Nanobody variants against a methyltransferase DNA-binding domain

A helical surface that mixes acidic side chains with small and medium-sized hydrophobic ones poses an awkward chemical problem. Covering the nonpolar groups is favorable, but it also strips water from the neighboring carboxylates, which then need other partners. The site here was such a surface, on a methylated-DNA-[protein]-cysteine S-methyltransferase DNA binding domain-containing protein from Agromyces, and the binder was a nanobody of 123 residues. Everything said here about structures and binding was computed rather than measured.

Target sequence: MPQQHAEGFVEAVLVVVADIPPGQVATYGDVAALLGSRGARAVGQVMARSGGDVPWWRVVRAGGRPPAGHAERARQHYLDEGTPLRPASDDDGYRIDLAACRWRA

Starting nanobody: EVQLVESGGGLVKPGGSLRLSCAASGFTFSSYYMAWFRQAPGKEREFVSAISRIGYTSYARSVKGRFTISRDNAKNSLYLQMNSLRAEDTAVYYCAATGRSGYLREEEYYDYWGQGTLVTVSS

Computed backbone of the complex, before any changes:
């Protein structure tokens, strides 16, 4: 049996995300792997539905892509926190430099 | 050696208040997630409340709005303010600690435990 209800997984995701230090990031897959119970997609659904009160910009897509649809809002947070960024030529305009700031929980 | 020592338990009438304390030693307190669990006679130990390193709090439904968890990292101490106490709150209350983020409601997640302090709510 899955260890927890859907509500338990939601809270666990939010606890993990709240703990990511400023200037560091985790991928959706990193959060899922730390919790050991669901994949990156399930984490993404939690963040979309319930992530507003945690540092949501610190959870990023594979390759260091900023959260989908929020690249502009997230950019100011990264600048404020000193999160290392690289220029990118796609619609997001930048990447998070994962090698430099990937959180090791 | 890690130690968690609870105090503040006692006898209190329904509707009353108590404040529990947990003094921690043997680890870097500010790096740990802390929780209260309780066990009533003949029942399994159950989650009461947890607090993250940065102050995110979680409560069991049965205590939300009546109990407040807090921590003081300078004093290496965890607290539980219990208001509007009811007979069903009678239990031994345990302080618990883990260095892992995530499933803070699950007792198996916690590595260190105190000896407990008895709270009796009786008229």
């Amino acid at each position: 049996m899955p260890q927890q209800h859907a509500e338990g997984f939601v809270e666990a995701v939010l606890v993990v995300v709240a703990d990511i230090p400023p200037g560091q990031v985790a991928t959706y897959g990193d959060v899922a792997a730390l919790l050991g119970s669901r994949g990156a997609r399930a984490v993404g659904q939690v963040m979309a539905r319930s992530g507003g009160d945690v540092p949501w910009w610190r959870v990023v897509r594979a390759g260091g892509r900023p959260p989908a649809g929020h690249a502009e809002r997230a950019r100011q947070h990264y600048l404020d926190e000193g999160t290392p960024l690289r220029p990118a030529s796609d619609d997001d305009g930048y990447r998070i430099d994962l090698a430099a700031c990937r959180w090791r929980a | 050696e890690v130690q968690l020592v609870e105090s503040g338990g006692g006898l209190v009438k329904p509707g009353g208040s108590l404040r529990l304390s947990c003094a921690a030693s043997g680890f870097t307190f500010s790096s740990y997630y802390m929780a209260w669990f309780r066990q009533a006679p003949g029942k399994e130990r159950e989650f009461v409340s947890a607090i993250s390193r940065i102050g995110y709090t979680s409560y069991a439904r049965s205590v939300k709005g009546r109990f407040t968890i807090s921590r003081d990292n300078a004093k290496n101490s965890l607290y539980l303010q219990m208001n509007s106490l009811r007979a069903e709150d009678t239990a031994v209350y345990y302080c618990a600690a883990t260095g892992r983020s995530g499933y803070l409601r699950e007792e198996e997640y916690y590595d260190y435990w105190g000896q407990g302090t008895l709270v009796t709510v009786s008229s």

Numbering runs sequentially along each chain and follows no antibody scheme. In the starting model, nanobody residues Y33, R53 and S101 engaged target D19, while S58 and R105 engaged target E11. The nanobody's I54, Y56, Y103 and L104 covered the largely nonpolar surface around those acids. Each round made its swaps on the best design so far, the incumbent, and they were carried forward only if the variant replaced it.

Round 1 tried G102Y in CDR3, where the glycine just grazed target A12, V15, V16 and L35. Computed binding went down sharply. The variant could not be placed reliably on the target, so there were no new contacts to read, but a glycine this close to the helices probably left no room for a ring.

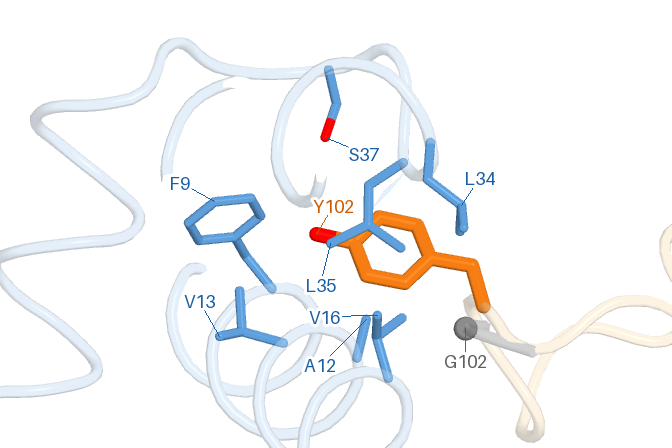
G102Y laid onto the earlier pose, with the old residue in gray, the new one in orange and target residues including A12, V16 and L35 in blue. In every panel, a dashed line is a polar contact in that particular model; only those that persist from model to model count as bonds in the text.

Round 2 made the swap I54R in CDR2, replacing an isoleucine that rested against target A18. The modelled interaction got much stronger, and this variant became the incumbent. R54 lay against target D19 and formed a backbone hydrogen bond with it. Nanobody S52 also gained a hydrogen bond to D19, while S101 lost its hold on target V16 and D19. Better engagement of the acid apparently outweighed both that loss and the nearby positive charge of target R58.

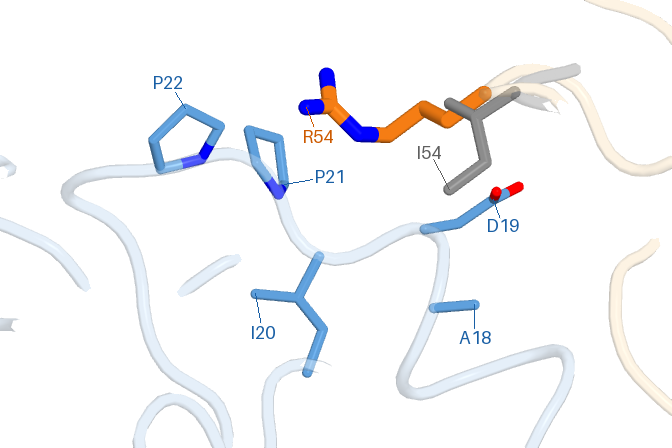
I54R beside target A18, D19, I20, P21 and P22.

In round 3, S52Y and S58R together replaced CDR2 serines that hydrogen-bonded to target D19 and E11, respectively. The result was expected to be a far weaker binder, and no trustworthy pose emerged. Large side chains may have crowded places where a small hydroxyl fitted, though the blame could not be assigned to either swap.

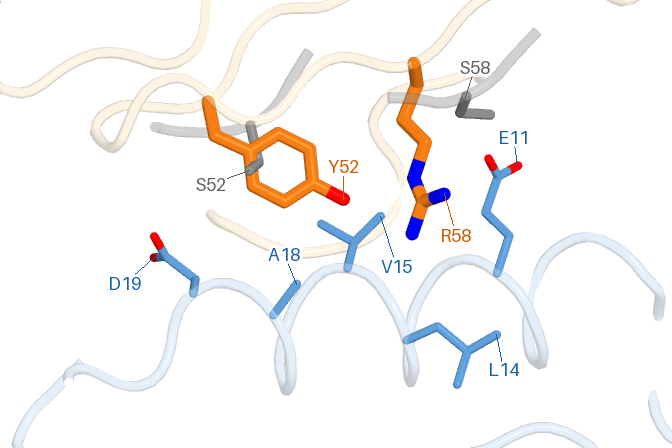
S52Y and S58R with target E11, L14, V15, A18 and D19.

Round 4 turned to CDR1 with Y33K. The tyrosine had leaned on target D19 and hydrogen-bonded to it. Computed binding went down. K33 only skimmed target V15 and D19, although nanobody Y56 picked up contact with target E11. A lysine near an aspartate looks attractive on paper, but the flexible chain seemed a poor substitute for a ring holding its hydroxyl in place.

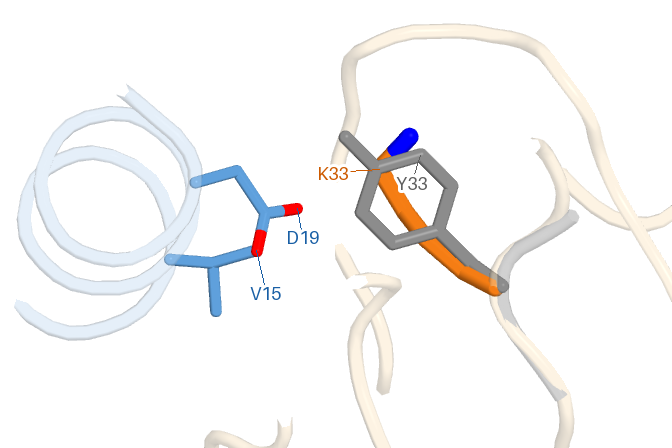
Y33K near target V15 and D19.

The swap in round 5 was R105Y, at a CDR3 arginine that lay along target E11 and formed a salt bridge with it. The modelled interaction got weaker. Y105 found no lasting contact, and a new hydrogen bond from nanobody Y56 to E11 did not make up the difference. Loss of the charge pair was the likely cost.

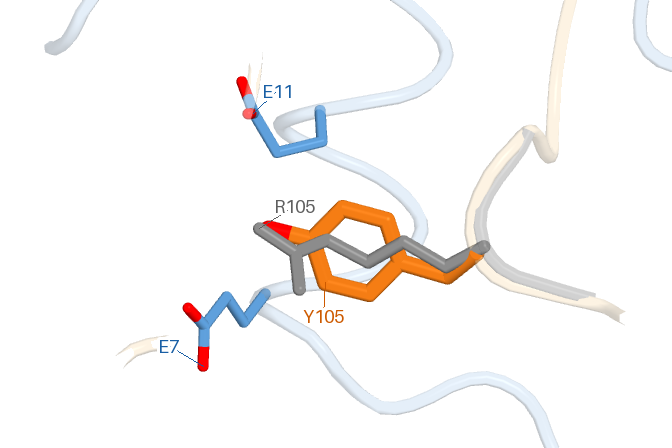
R105Y with target E7 and E11.

Round 6 tested Y103R in CDR3, where the ring covered target G8, F9, A12 and L35. Computed binding fell steeply. Of those partners the arginine kept only L35, and nanobody L104 lost target V15. New contacts appeared elsewhere, from nanobody Y59 and K64 to target E11 and from R61 to target E7, suggesting that the binder had shifted. Those polar links apparently could not replace an aromatic ring on a nonpolar patch.

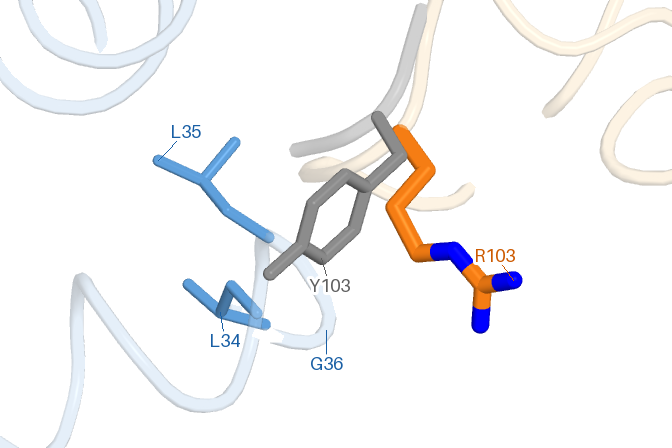
Y103R, with the old binder laid onto the new pose, near target L34, L35 and G36.

Round 7 introduced S101M at a CDR3 serine that by then only brushed target V15, V16, L34 and L35. Computed binding was essentially unchanged, and the incumbent stayed. The methionine did settle against target V16 and W103, but the extra contact brought no clear benefit, perhaps because ordering a flexible side chain has its own cost.

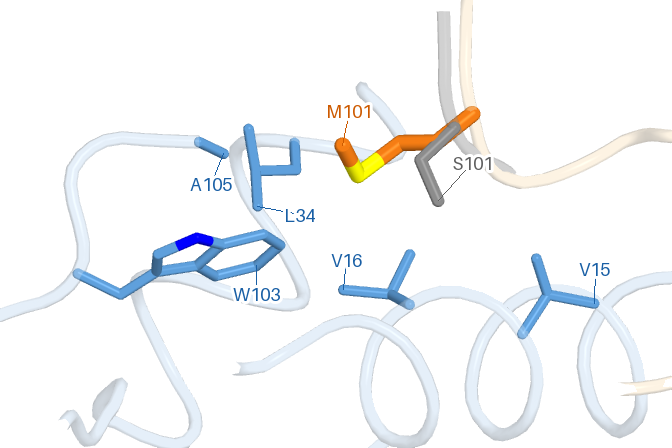
S101M among target V15, V16, L34 and W103.

Round 8 combined Y56L in CDR2 with G102K in CDR3. In the incumbent, Y56 rested on target A18, and G102 lay lightly against target A12, V15, V16 and L35. The modelled interaction became far weaker, with no dependable pose. Round 1 made the lysine a natural suspect, but the loss of the Y56 ring could also have contributed.

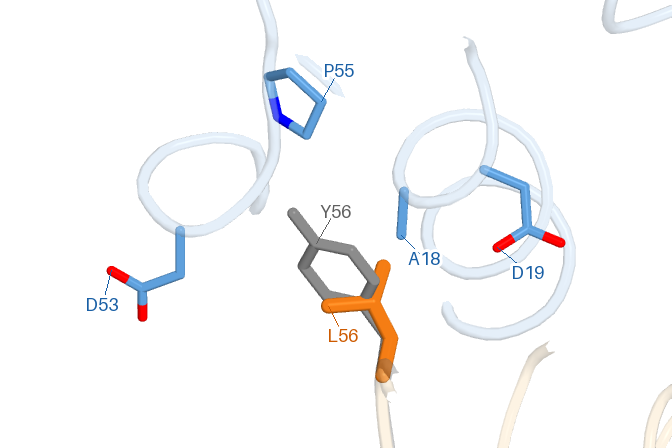
Y56L laid onto the earlier pose, with target A18, D19, D53 and P55.

In round 9, G102N alone altered that same glycine, with its glancing contacts to the target helices. Computed binding dropped a long way, and again the nanobody had no reliable placement. Asparagine is neutral and much smaller than tyrosine, so neither charge nor great bulk was needed to do harm. The position probably required either the tiny size of glycine or its backbone freedom.

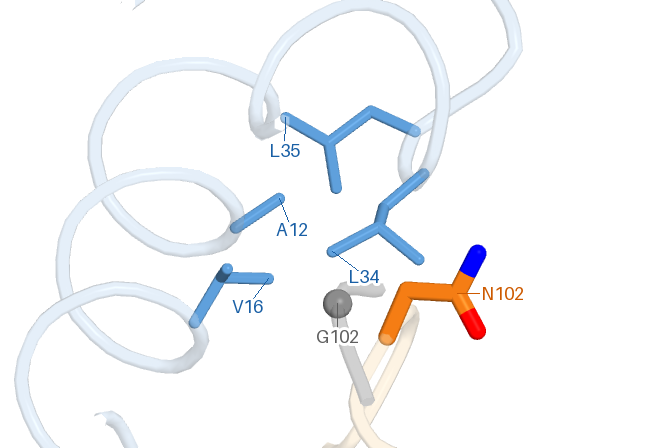
G102N with target A12, V16, L34 and L35.

Round 10 paired R54G with E106P. The arginine lay against target D19, whereas the CDR3 glutamate had no persistent target contact. This variant was expected to be a weaker binder. G54 preserved the backbone hydrogen bond to D19 but lost the packing, and P106 stayed clear of the target. The missing side chain was a plausible cause, though proline might also have strained CDR3.

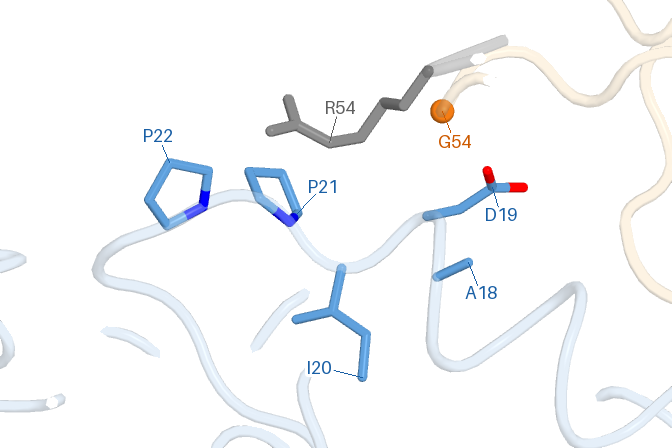
R54G beside target A18, D19 and P21.

Round 11 put two phenylalanines into CDR2, through Y56F and S58F. The tyrosine had touched target A18, and the serine had hydrogen-bonded to target E11. The modelled interaction weakened. F56 still met A18, while F58 gave up the E11 bond and lay against target V15. Either lost hydroxyl, or the bulk of the new ring at nanobody position 58, could have been responsible.

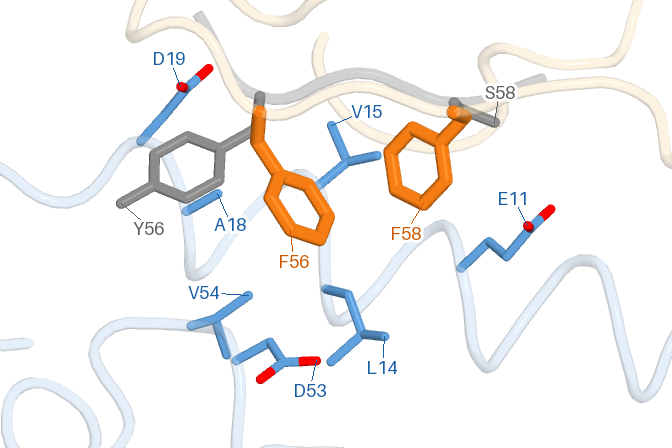
Y56F and S58F with target residues including E11, V15 and A18.

Round 12 made the single swap R54T, at the arginine that provided packing and a backbone hydrogen bond to target D19. Computed binding went down. Threonine still touched D19 and hydrogen-bonded to it, so the contacts did not readily explain the result. Arginine's reach or its positive charge near the acid may have mattered.

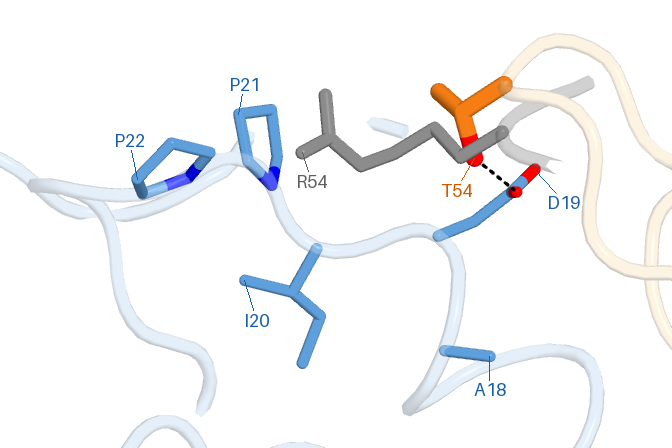
R54T next to target A18, D19 and P21.

Round 13 brought G99L and E106N, both at CDR3 positions without a stable target contact. The variant was expected to be a stronger binder and became the incumbent, carrying both swaps alongside I54R. Neither new residue engaged the target, although nanobody R54 now also reached target P21. An indirect effect on loop shape was possible, as was a benefit from removing a negative charge near an acidic site, but the two swaps were not separated.

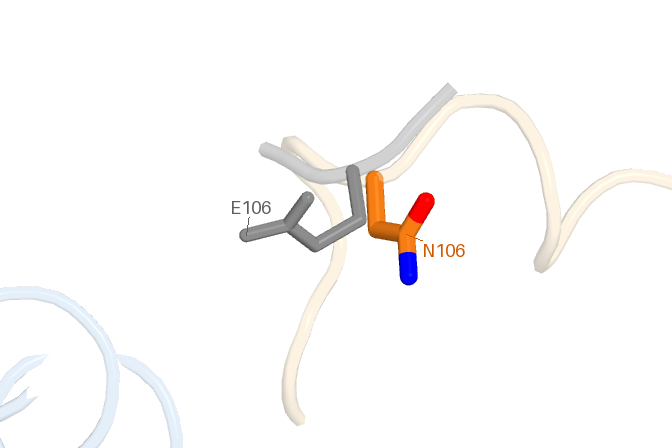
E106N, with no target residue close enough to be drawn.

In round 14, S58I replaced the CDR2 serine that hydrogen-bonded to target E11. Computed binding went up, and the swap joined the incumbent. I58 made packing contact with E11 in place of the hydrogen bond. Glutamate has a nonpolar stem, and isoleucine may have covered it while nanobody R105 satisfied the charge. The larger arginine and phenylalanine had been tried here only alongside other swaps, so they offered no clean comparison.

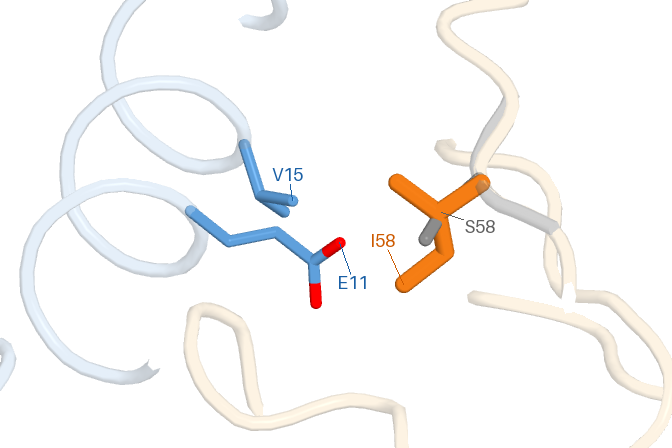
S58I with target E11 and V15.

Round 15 tried G102S, a small addition to the glycine that skirted target A12, V15, V16 and L35. The modelled interaction got much weaker. S102 made only faint contact with A12 and L35, and its neighbor Y103 came away from target G8, F9 and A12, although nanobody R53 gained packing on target D19. This suggested an explanation for all the swaps at this glycine: even a small side chain could disturb the loop enough to unseat the adjacent ring.

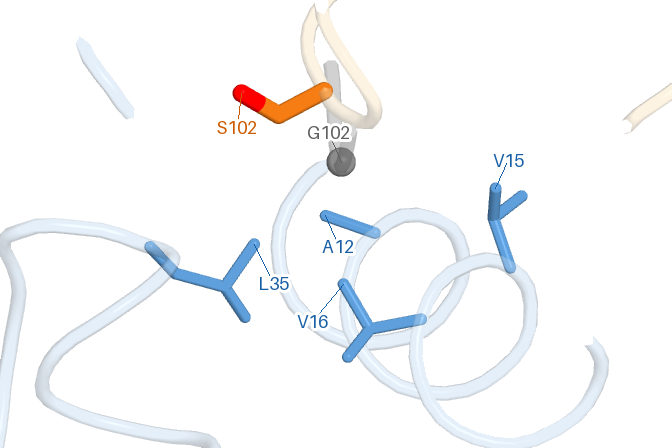
G102S among target A12, V15, V16 and L35.

Round 16 tested Y56Q. By this stage the CDR2 tyrosine spread across target L14, V15, A18 and V54. Computed binding went down heavily. Glutamine retained only A18, and its narrow, polar side chain was presumably ill suited to covering a broad hydrophobic patch.

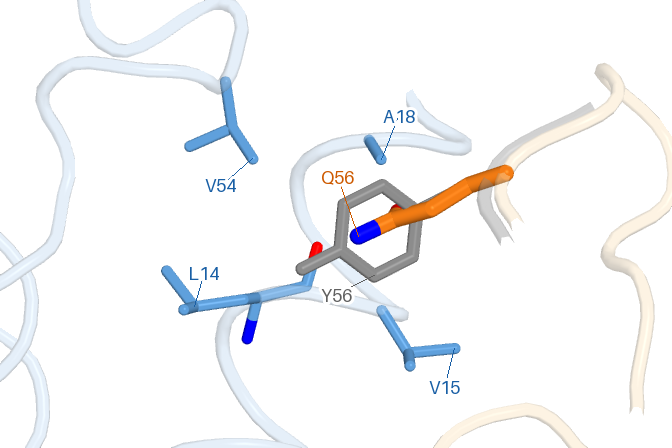
Y56Q with target L14, V15, A18 and V54.

Round 17 combined R54K with S101M. The arginine lay on target D19 and P21, and the serine was in marginal contact with target V15, V16, L34 and L35. The pair was expected to give a weaker binder. K54 kept the D19 interactions but lost P21, while M101 reached target V16, L34 and W103. Since S101M alone had been neutral on an earlier incumbent, the lysine was the likelier cause, hinting that arginine offered more than charge.

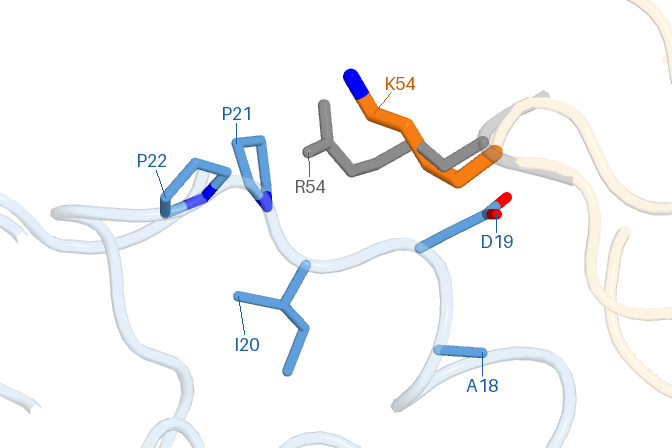
R54K beside target D19, I20, P21 and P22.

The swap in round 18, R53Y, replaced a CDR2 arginine that held target D19 through a salt bridge and a backbone hydrogen bond. The modelled interaction got weaker. Y53 merely rested on D19, and neighboring R54 lost both its backbone bond to D19 and its contact with target P21. R53 therefore seemed to help position the loop as well as pair with the acid.

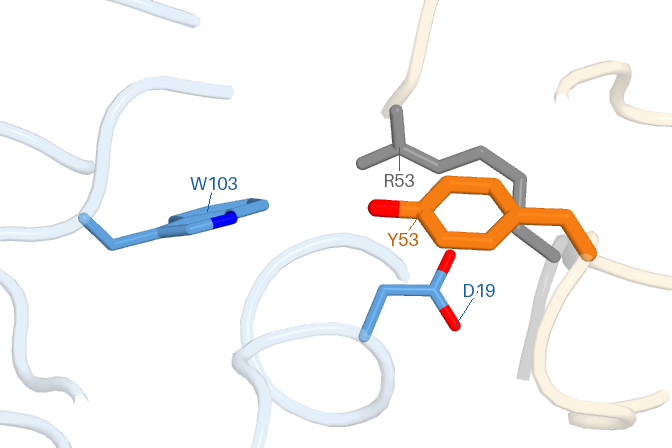
R53Y with target D19 and W103.

Round 19 made S101E, at the serine lying loosely beside target V15, V16, L34 and L35. Computed binding declined. The glutamate brought its negative charge close to target D19, and the repulsion probably outweighed the packing that nanobody R53 gained on that residue.

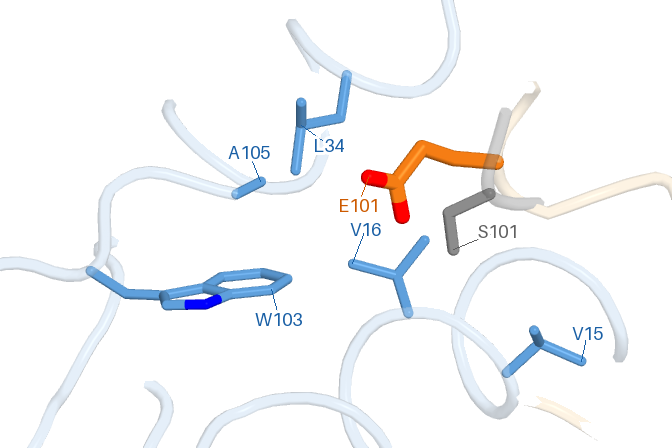
S101E near target V15, V16, L34 and W103.

The best design overall was the incumbent from round 14, carrying I54R, S58I, G99L and E106N. It was expected to be a much stronger binder than the start, and its interface was predicted with confidence.

Final nanobody: EVQLVESGGGLVKPGGSLRLSCAASGFTFSSYYMAWFRQAPGKEREFVSAISRRGYTIYARSVKGRFTISRDNAKNSLYLQMNSLRAEDTAVYYCAATLRSGYLRNEEYYDYWGQGTLVTVSS

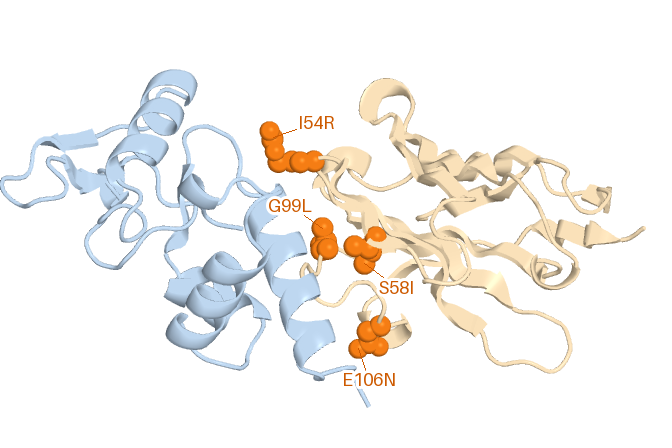
The whole final complex, with the target in pale blue, the nanobody in pale orange and the side chains that differ from the start as orange spheres.

The predictions favored a binder that surrounded target D19 with polar partners: hydroxyls from Y33 and S52, a salt bridge from R53, and an arginine at position 54 that also reached target P21. At target E11 they favored a salt bridge from R105 together with packing from I58. The nonpolar surface was best served by tyrosines, with nanobody Y56 over target L14, V15, A18 and V54, and nanobody Y103 over target G8, F9, A12 and L35. Nanobody L104 added cover on target V15 but was never varied, and L99 and N106 were favored as a pair without steady contacts of their own.

Above all, the predictions favored keeping glycine at nanobody position 102, where every variant tried was expected to bind far more weakly. They also argued against trading the rings at 56 and 103 for polar or charged chains, giving up the arginines that faced the acids, or using lysine in place of Y33. Nanobody position 101 accepted serine or methionine, but a negative charge there, so close to target D19, was best avoided.